# Minibinder variants against a bacterial SRPBCC family protein

This site on a bacterial SRPBCC family protein presents mixed chemistry. A helical stretch rich in leucine, isoleucine and proline lies beside strands and loops bearing arginine, lysine and histidine. Covering nonpolar surface is generally favorable, but polar groups buried along with it need partners to replace water.

Target sequence: MSPIKITRTINSPANIVFNTVADISQFSEAIPHITKVEFLTDQKSGVGTRFIETRLMRGKEASTELEVTEYVENERIRLVTDNHGSVWDTVFTVSQQGEKTELVMIMDSKPYKLIPKLTYPLIKGIIAKAVESDMDSVKQFCEQKVSD

Starting minibinder, 87 residues: SRKERIALSLLTDVVRALDANPDLQSEAFQRAAERFARYVNENFGELTYVVENGVVTIEVLGVVIDDPDEVVDFFRRLAERLRKHLQ

The predicted pose of the binder on its target:
Amino acid sequence: MSPIKITRTINSPANIVFNTVADISQFSEAIPHITKVEFLTDQKSGVGTRFIETRLMRGKEASTELEVTEYVENERIRLVTDNHGSVWDTVFTVSQQGEKTELVMIMDSKPYKLIPKLTYPLIKGIIAKAVESDMDSVKQFCEQKVSD
Amino acid sequence: SRKERIALSLLTDVVRALDANPDLQSEAFQRAAERFARYVNENFGELTYVVENGVVTIEVLGVVIDDPDEVVDFFRRLAERLRKHLQ
């Protein structure tokens, strides 16, 4: 199954865009579906940071533990989780394109239990739409921040 | 595997109940769906089935499905995929 890839061109400097997707403590401000973040490590940034992210979806809360596995300031962050019988691997890449910033998200799911394997193709479209909404929220947050 | 064939048998009961009556409140559907969900959670990973205030909810891979037409489609398509997996 191919990964989900979403690209947005954002009227905001690369450092603001990167901080929006990489500053874990700011996630709930930038992405409405994320209601809470709780750090499991003393460090709050960089490779090895672990945290619990809680999302509200259709009135139901779901929590996921994530780990930062790559971190290049103002360029790239990778987040990995093992959740519900699947390994999820999400990479955000940020690049300056003149006065604008290109934000690319690549999300890959590698299910290893039977039900996740059979169900992921059935619900991948729902996940993609939710992540596209999240990316739109990131874009709006970054562009609002420049206007302020 | 034998566990996979049991899961398919239980899921087939869900689809048969839906084919006979697509009403998610029917006793036949709810009994079949509960048996299927319990079995797969015990053996293969998480598929949550909940009825709360008359609303049937399925949760899988962190995704919530609570629209009745989506629930029916989910079970039918899952049965198709499980059958193919076992061929």

All structures and binding outcomes described here were predicted by computer, and none was measured. Each variant was made from the reference, meaning the best design so far, and compared with it. A substitution was carried forward only if it improved predicted binding.

## The loop after binder helix 2

E46T replaced a loop glutamate that hydrogen-bonded to target H84. In this variant, predicted recognition of the target was intact, and the starting design remained the reference. Threonine rested against H84 without the hydrogen bond, while binder F44 gained a backbone hydrogen bond to target I115. The original bond seemed dispensable, or its loss was offset.

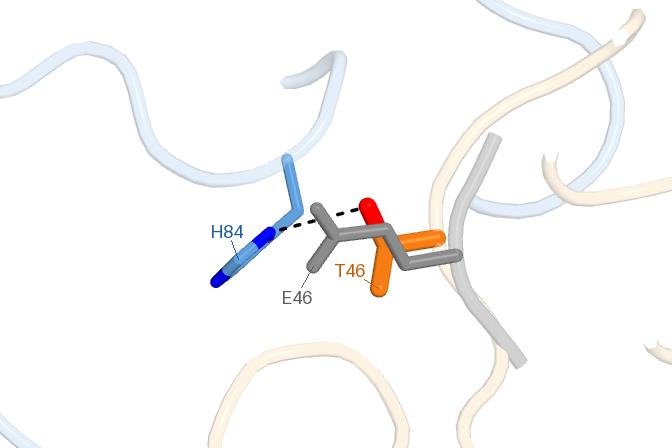
E46T beside target H84, with the old side chain gray, the new one orange and target residues blue, as in all close-ups. Dashes in these pictures mark polar contacts in a single prediction; a bond that most other predictions lack is treated as absent in the text.

G45Y put an aromatic ring on a loop glycine that only grazed target K113. This binder was predicted to bind more weakly than the reference. Tyrosine came no closer to engaging K113, and binder V60 gained contact with target I123. These contacts did not explain the decline, though the loop may need glycine's backbone freedom.

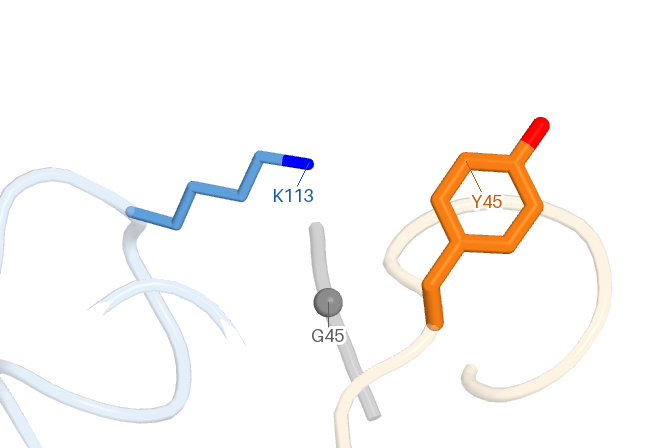
G45Y with target K113.

## Binder helix 3 against the target helix

R81W changed an arginine that lay along target L118, P121 and L122 and hydrogen-bonded to the L118 backbone. Following this substitution, the modelled complex was less stable. Tryptophan still met P121 and L122 but lost both kinds of contact with L118. Binder H85 now touched that leucine, apparently without making up for arginine's flexible stem and hydrogen-bonding tip.

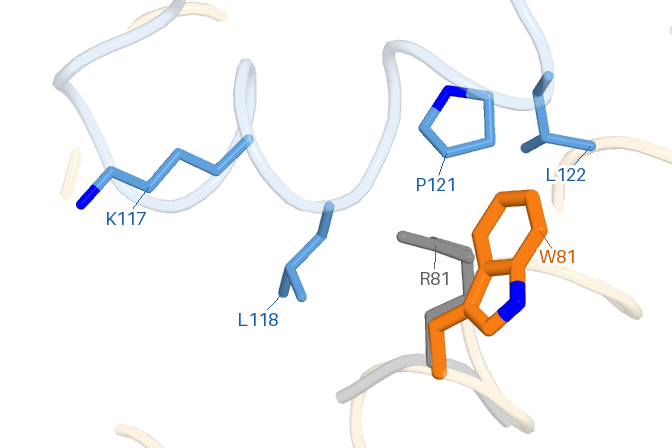
R81W with target K117, L118, P121 and L122.

L78H replaced a leucine seated against target L118 and T119. With this change, the binder was expected to bind less strongly. Histidine kept only the T119 contact, and among other shifts binder D66 lost its salt bridge to target R58. A flat, polar ring probably fitted this largely nonpolar surface less well than leucine.

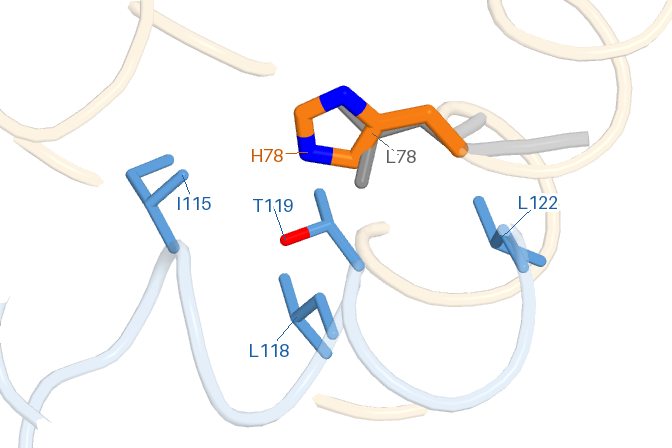
L78H with target I115, L118, T119 and L122.

## Binder strand 3, its flanking loops and helix 3

V64W enlarged a strand residue that touched target R58 and hydrogen-bonded to it through the backbone. The prediction left the binder about as potent as the reference. Tryptophan gave up R58 and lay against target K60, plausibly an even trade between long basic side chains.

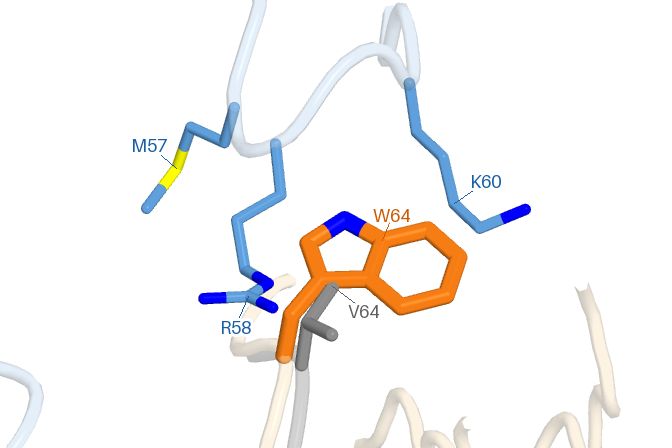
V64W with target M57, R58 and K60.

L82V shortened a helix 3 leucine in contact with target L118. Computed recognition of the target was essentially unchanged. Valine only skimmed L118, which suggested that close contact from this position contributed little.

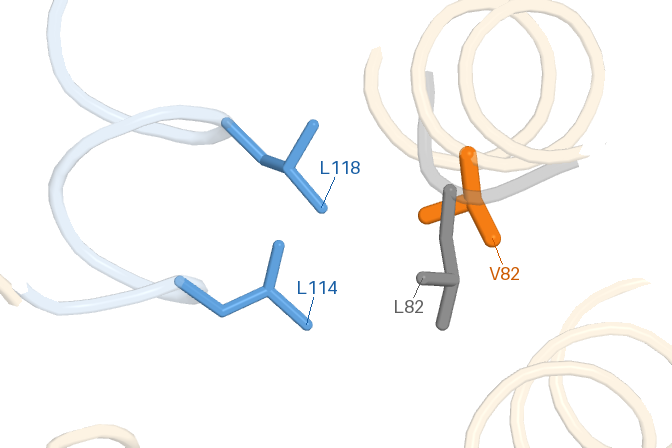
L82V with target L114 and L118.

L78P placed proline in helix 3, where leucine had met target L118 and T119. This binder was predicted to bind far more weakly than the reference. Proline retained L118 but not T119. Binder R77 and R81 both came away from target L122, although R81 gained a hydrogen bond to the backbone of target K117. Proline lacks the amide hydrogen that a helix uses for its own bonding, so it probably distorted the surrounding binding surface.

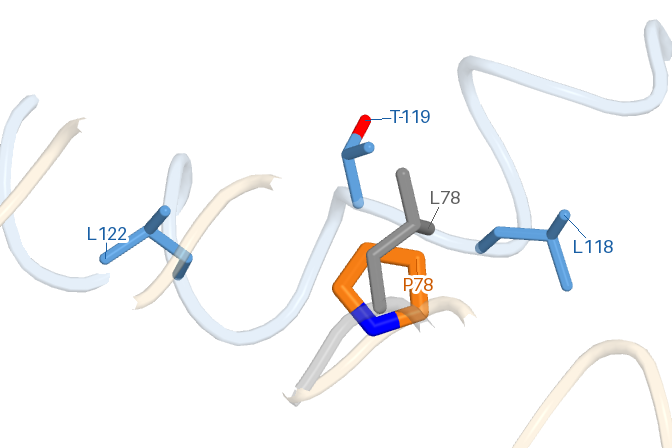
L78P with target L118, T119 and L122.

L61F altered a loop leucine nestled among target W88, P116, Y120 and I123. The resulting complex was predicted to be about equally stable. Phenylalanine kept those neighbors and added target T119, while binder V63 lost target I123. There appeared to be room for a ring, but no net benefit from it.

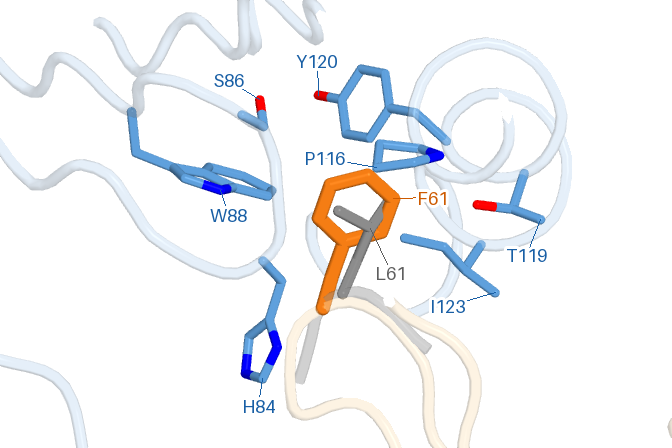
L61F with target H84, S86, W88, P116, T119, Y120 and I123.

D66Q removed the charge from a loop residue that formed a salt bridge with target R58. So modified, the binder was expected to bind about as strongly. Glutamine made only marginal contact with R58. The bridge may have been worth little, as is common for ion pairs exposed to water, and binder E70 still paired with the same arginine.

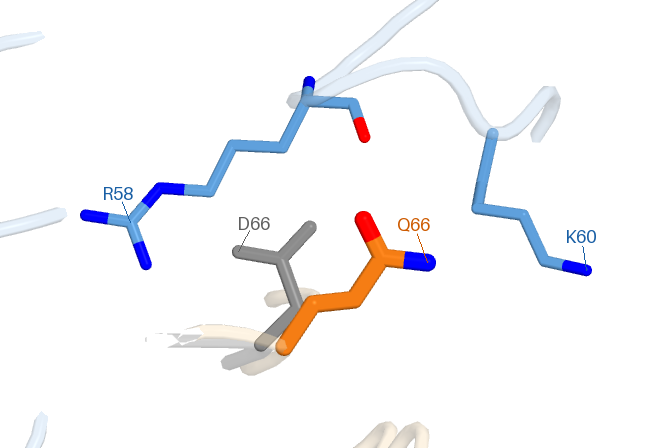
D66Q with target R58 and K60.

L78E introduced an acid in place of the helix 3 leucine facing target L118 and T119. In the prediction, this rendered the binder far less potent. Glutamate preserved both contacts and even hydrogen-bonded to T119, but the cost of stripping water from its charge probably outweighed that bond. Together with histidine and proline, it pointed to a need for a nonpolar, helix-compatible residue here.

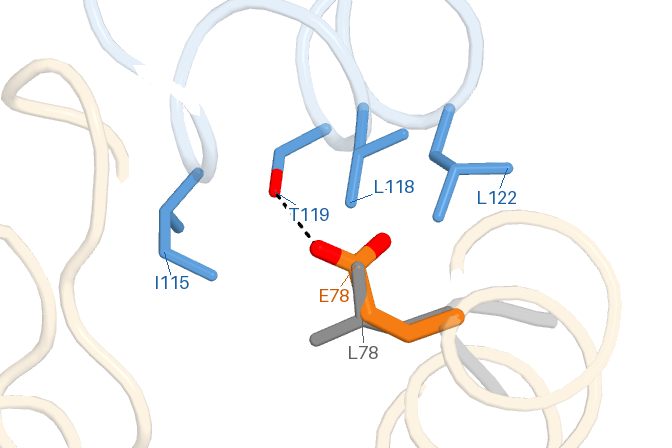
L78E with target I115, L118, T119 and L122.

## Binder helix 2 and the interface loops

F44Q exchanged a helix 2 phenylalanine that leaned on target L114 for a polar amide. Predicted recognition remained intact. Glutamine hydrogen-bonded to target K113, and binder E46 bonded to the backbone of target I115. These polar contacts may have compensated for the missing ring.

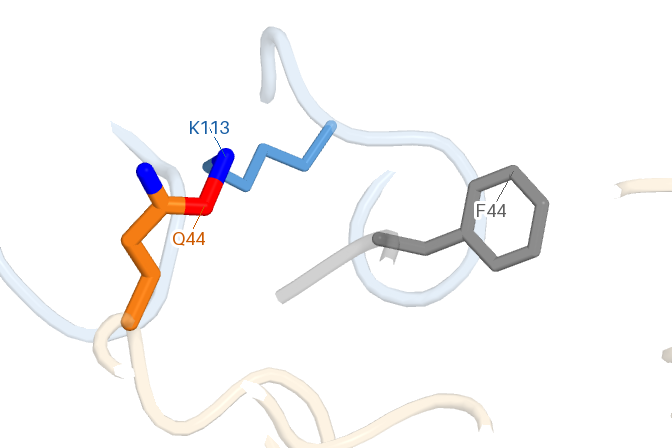
F44Q with target K113, the old binder overlaid on the new pose.

L61S cut back the loop leucine that reached target W88, P116, Y120 and I123. This binder was computed to bind about as strongly as the reference. Serine only brushed target P116, T119 and I123, while binder V60 took up contact with I123 and binder E46 settled against target H84. Despite its many neighbors, the leucine seemed replaceable.

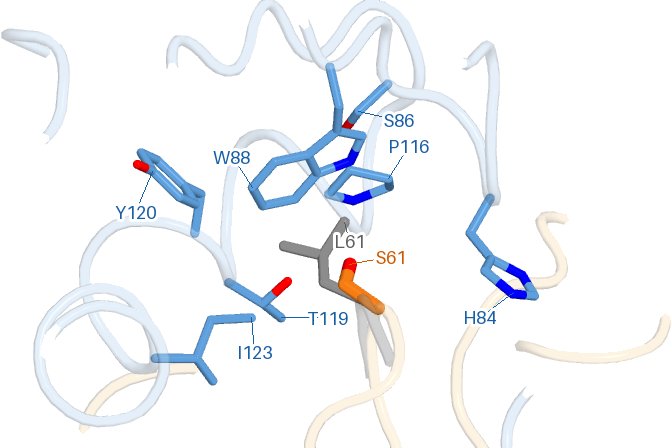
L61S with target H84, S86, W88, P116, T119, Y120 and I123.

L47M swapped a loop leucine touching target I115 for a more flexible nonpolar residue. After this substitution, the modelled complex was similarly stable. Methionine scarcely reached I115, so a snug fit between these positions did not appear essential.

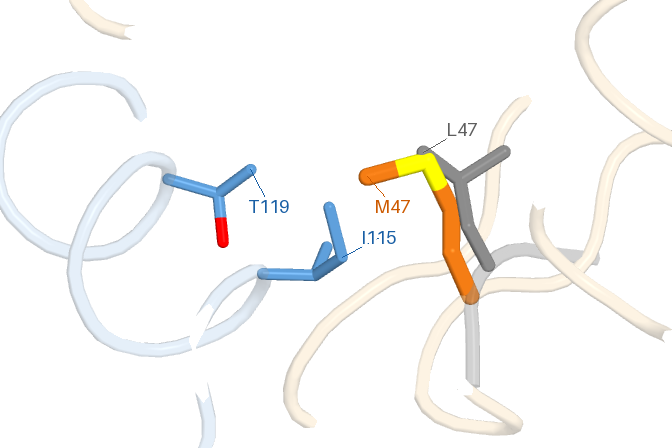
L47M with target I115 and T119.

L61D brought a negative charge to the leucine position beside target W88, P116, Y120 and I123. The altered binder was expected to hold the target about as firmly. Aspartate stayed against W88 and hydrogen-bonded to it and to target N83. Unlike the acid at binder position 78, this one sat on a loop that could presumably adjust to reach polar partners.

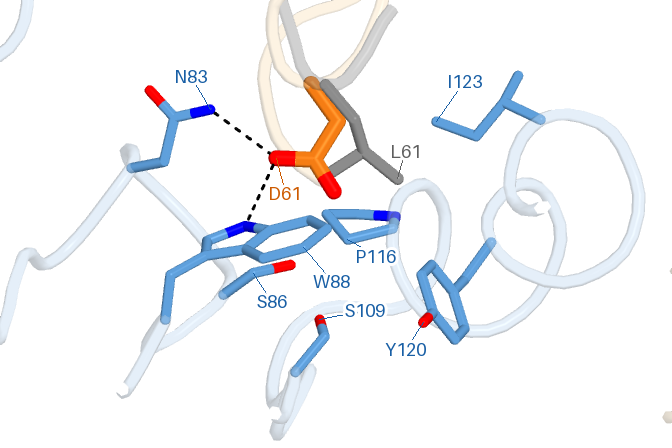
L61D with target N83, S86, W88, S109, P116, Y120 and I123.

## Around target T119

F74K replaced a helix 3 phenylalanine that covered target T119 and L122. The substitution was predicted to make the binder less potent. Lysine kept only L122, and the pose shifted. Binder L47 and Y49 reached target T119, while binder V60 lost it and binder L61 left target P116 and Y120. A flexible, charged chain was probably a poor replacement for a broad nonpolar ring.

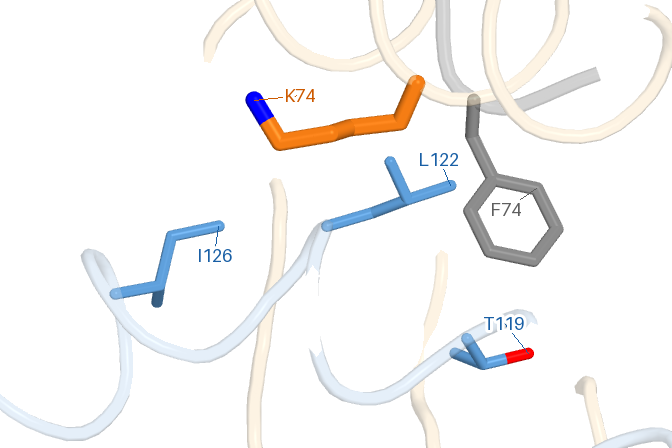
F74K with target T119, L122 and I126.

V60Q put a longer, polar side chain on a loop position where valine touched target T119. In this variant, predicted recognition was better, and it became the new reference. Glutamine lay against target H84 instead. Binder L47 gained target P116 and T119, and binder E46 hydrogen-bonded to the backbone of target I115. Meanwhile, binder L61 lost target P116 and I123, and binder V63 lost target I127. The gain may have come from reseating the loops, although similar new contacts had appeared in other variants without an improvement.

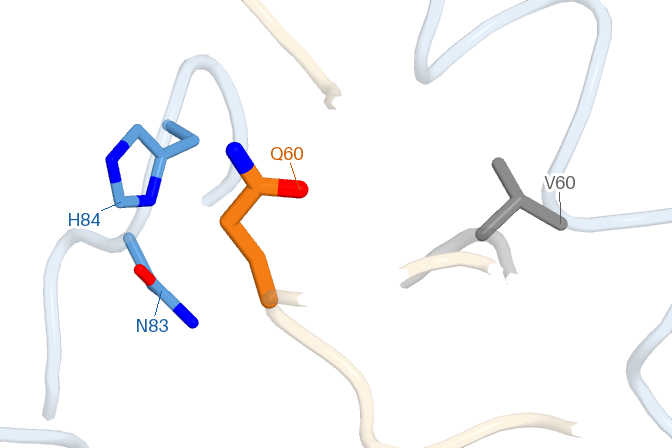
V60Q with target N83 and H84, the old binder overlaid on the new pose.

## Binder strand 1

E52L, made on the V60Q reference, changed a strand glutamate that had no persistent contact with the target. This binder was predicted to bind more strongly, and the substitution was kept. Leucine had no lasting target contact either. Binder V63 regained target I127, and binder L61 lost target Y120. The contacts offered no clear explanation, though an indirect effect on the binder's strands was possible.

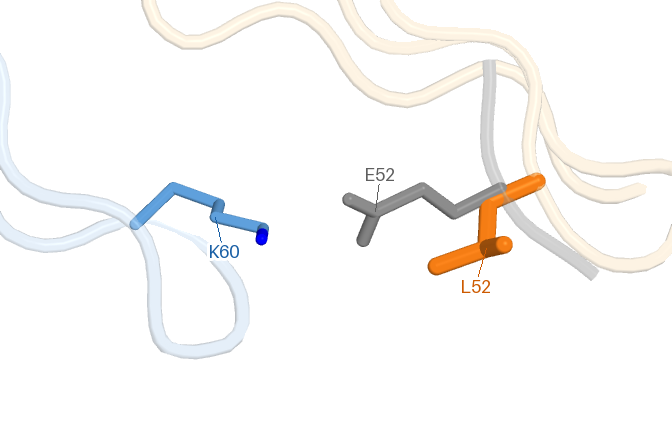
E52L with target K60.

## The complete interface

The best design overall was V60Q/E52L. Its predicted binding was far better than that of the start, and its interface was modelled with confidence.

Final sequence: SRKERIALSLLTDVVRALDANPDLQSEAFQRAAERFARYVNENFGELTYVVLNGVVTIEQLGVVIDDPDEVVDFFRRLAERLRKHLQ

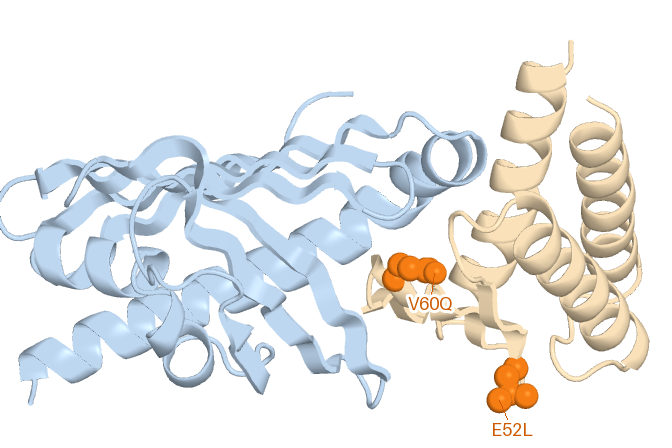
The whole final complex, with the target pale blue, the binder pale orange and the V60Q/E52L side chains as orange spheres.

The predictions favored a binder whose helix 3 covered target L118 through I123 with an aromatic residue at position 74, leucine at 78, and arginine at 81 to reach the target backbone. They also favored glycine at binder position 45, glutamine over valine at 60, beside target H84, and leucine over glutamate at 52. In the final model, binder E46, L47 and Y49 gathered around target I115 to T119, while binder V63 met target I123, I126 and I127, though positions 49 and 63 were never varied.

Binder positions 44, 46, 47, 61, 64, 66 and 82 tolerated the substitutions tried on the starting design, with 61 accepting aromatic, small polar and acidic residues alike. The predictions argued against tyrosine at 45, lysine at 74, histidine at 78 and tryptophan at 81, and most strongly against glutamate or proline at 78.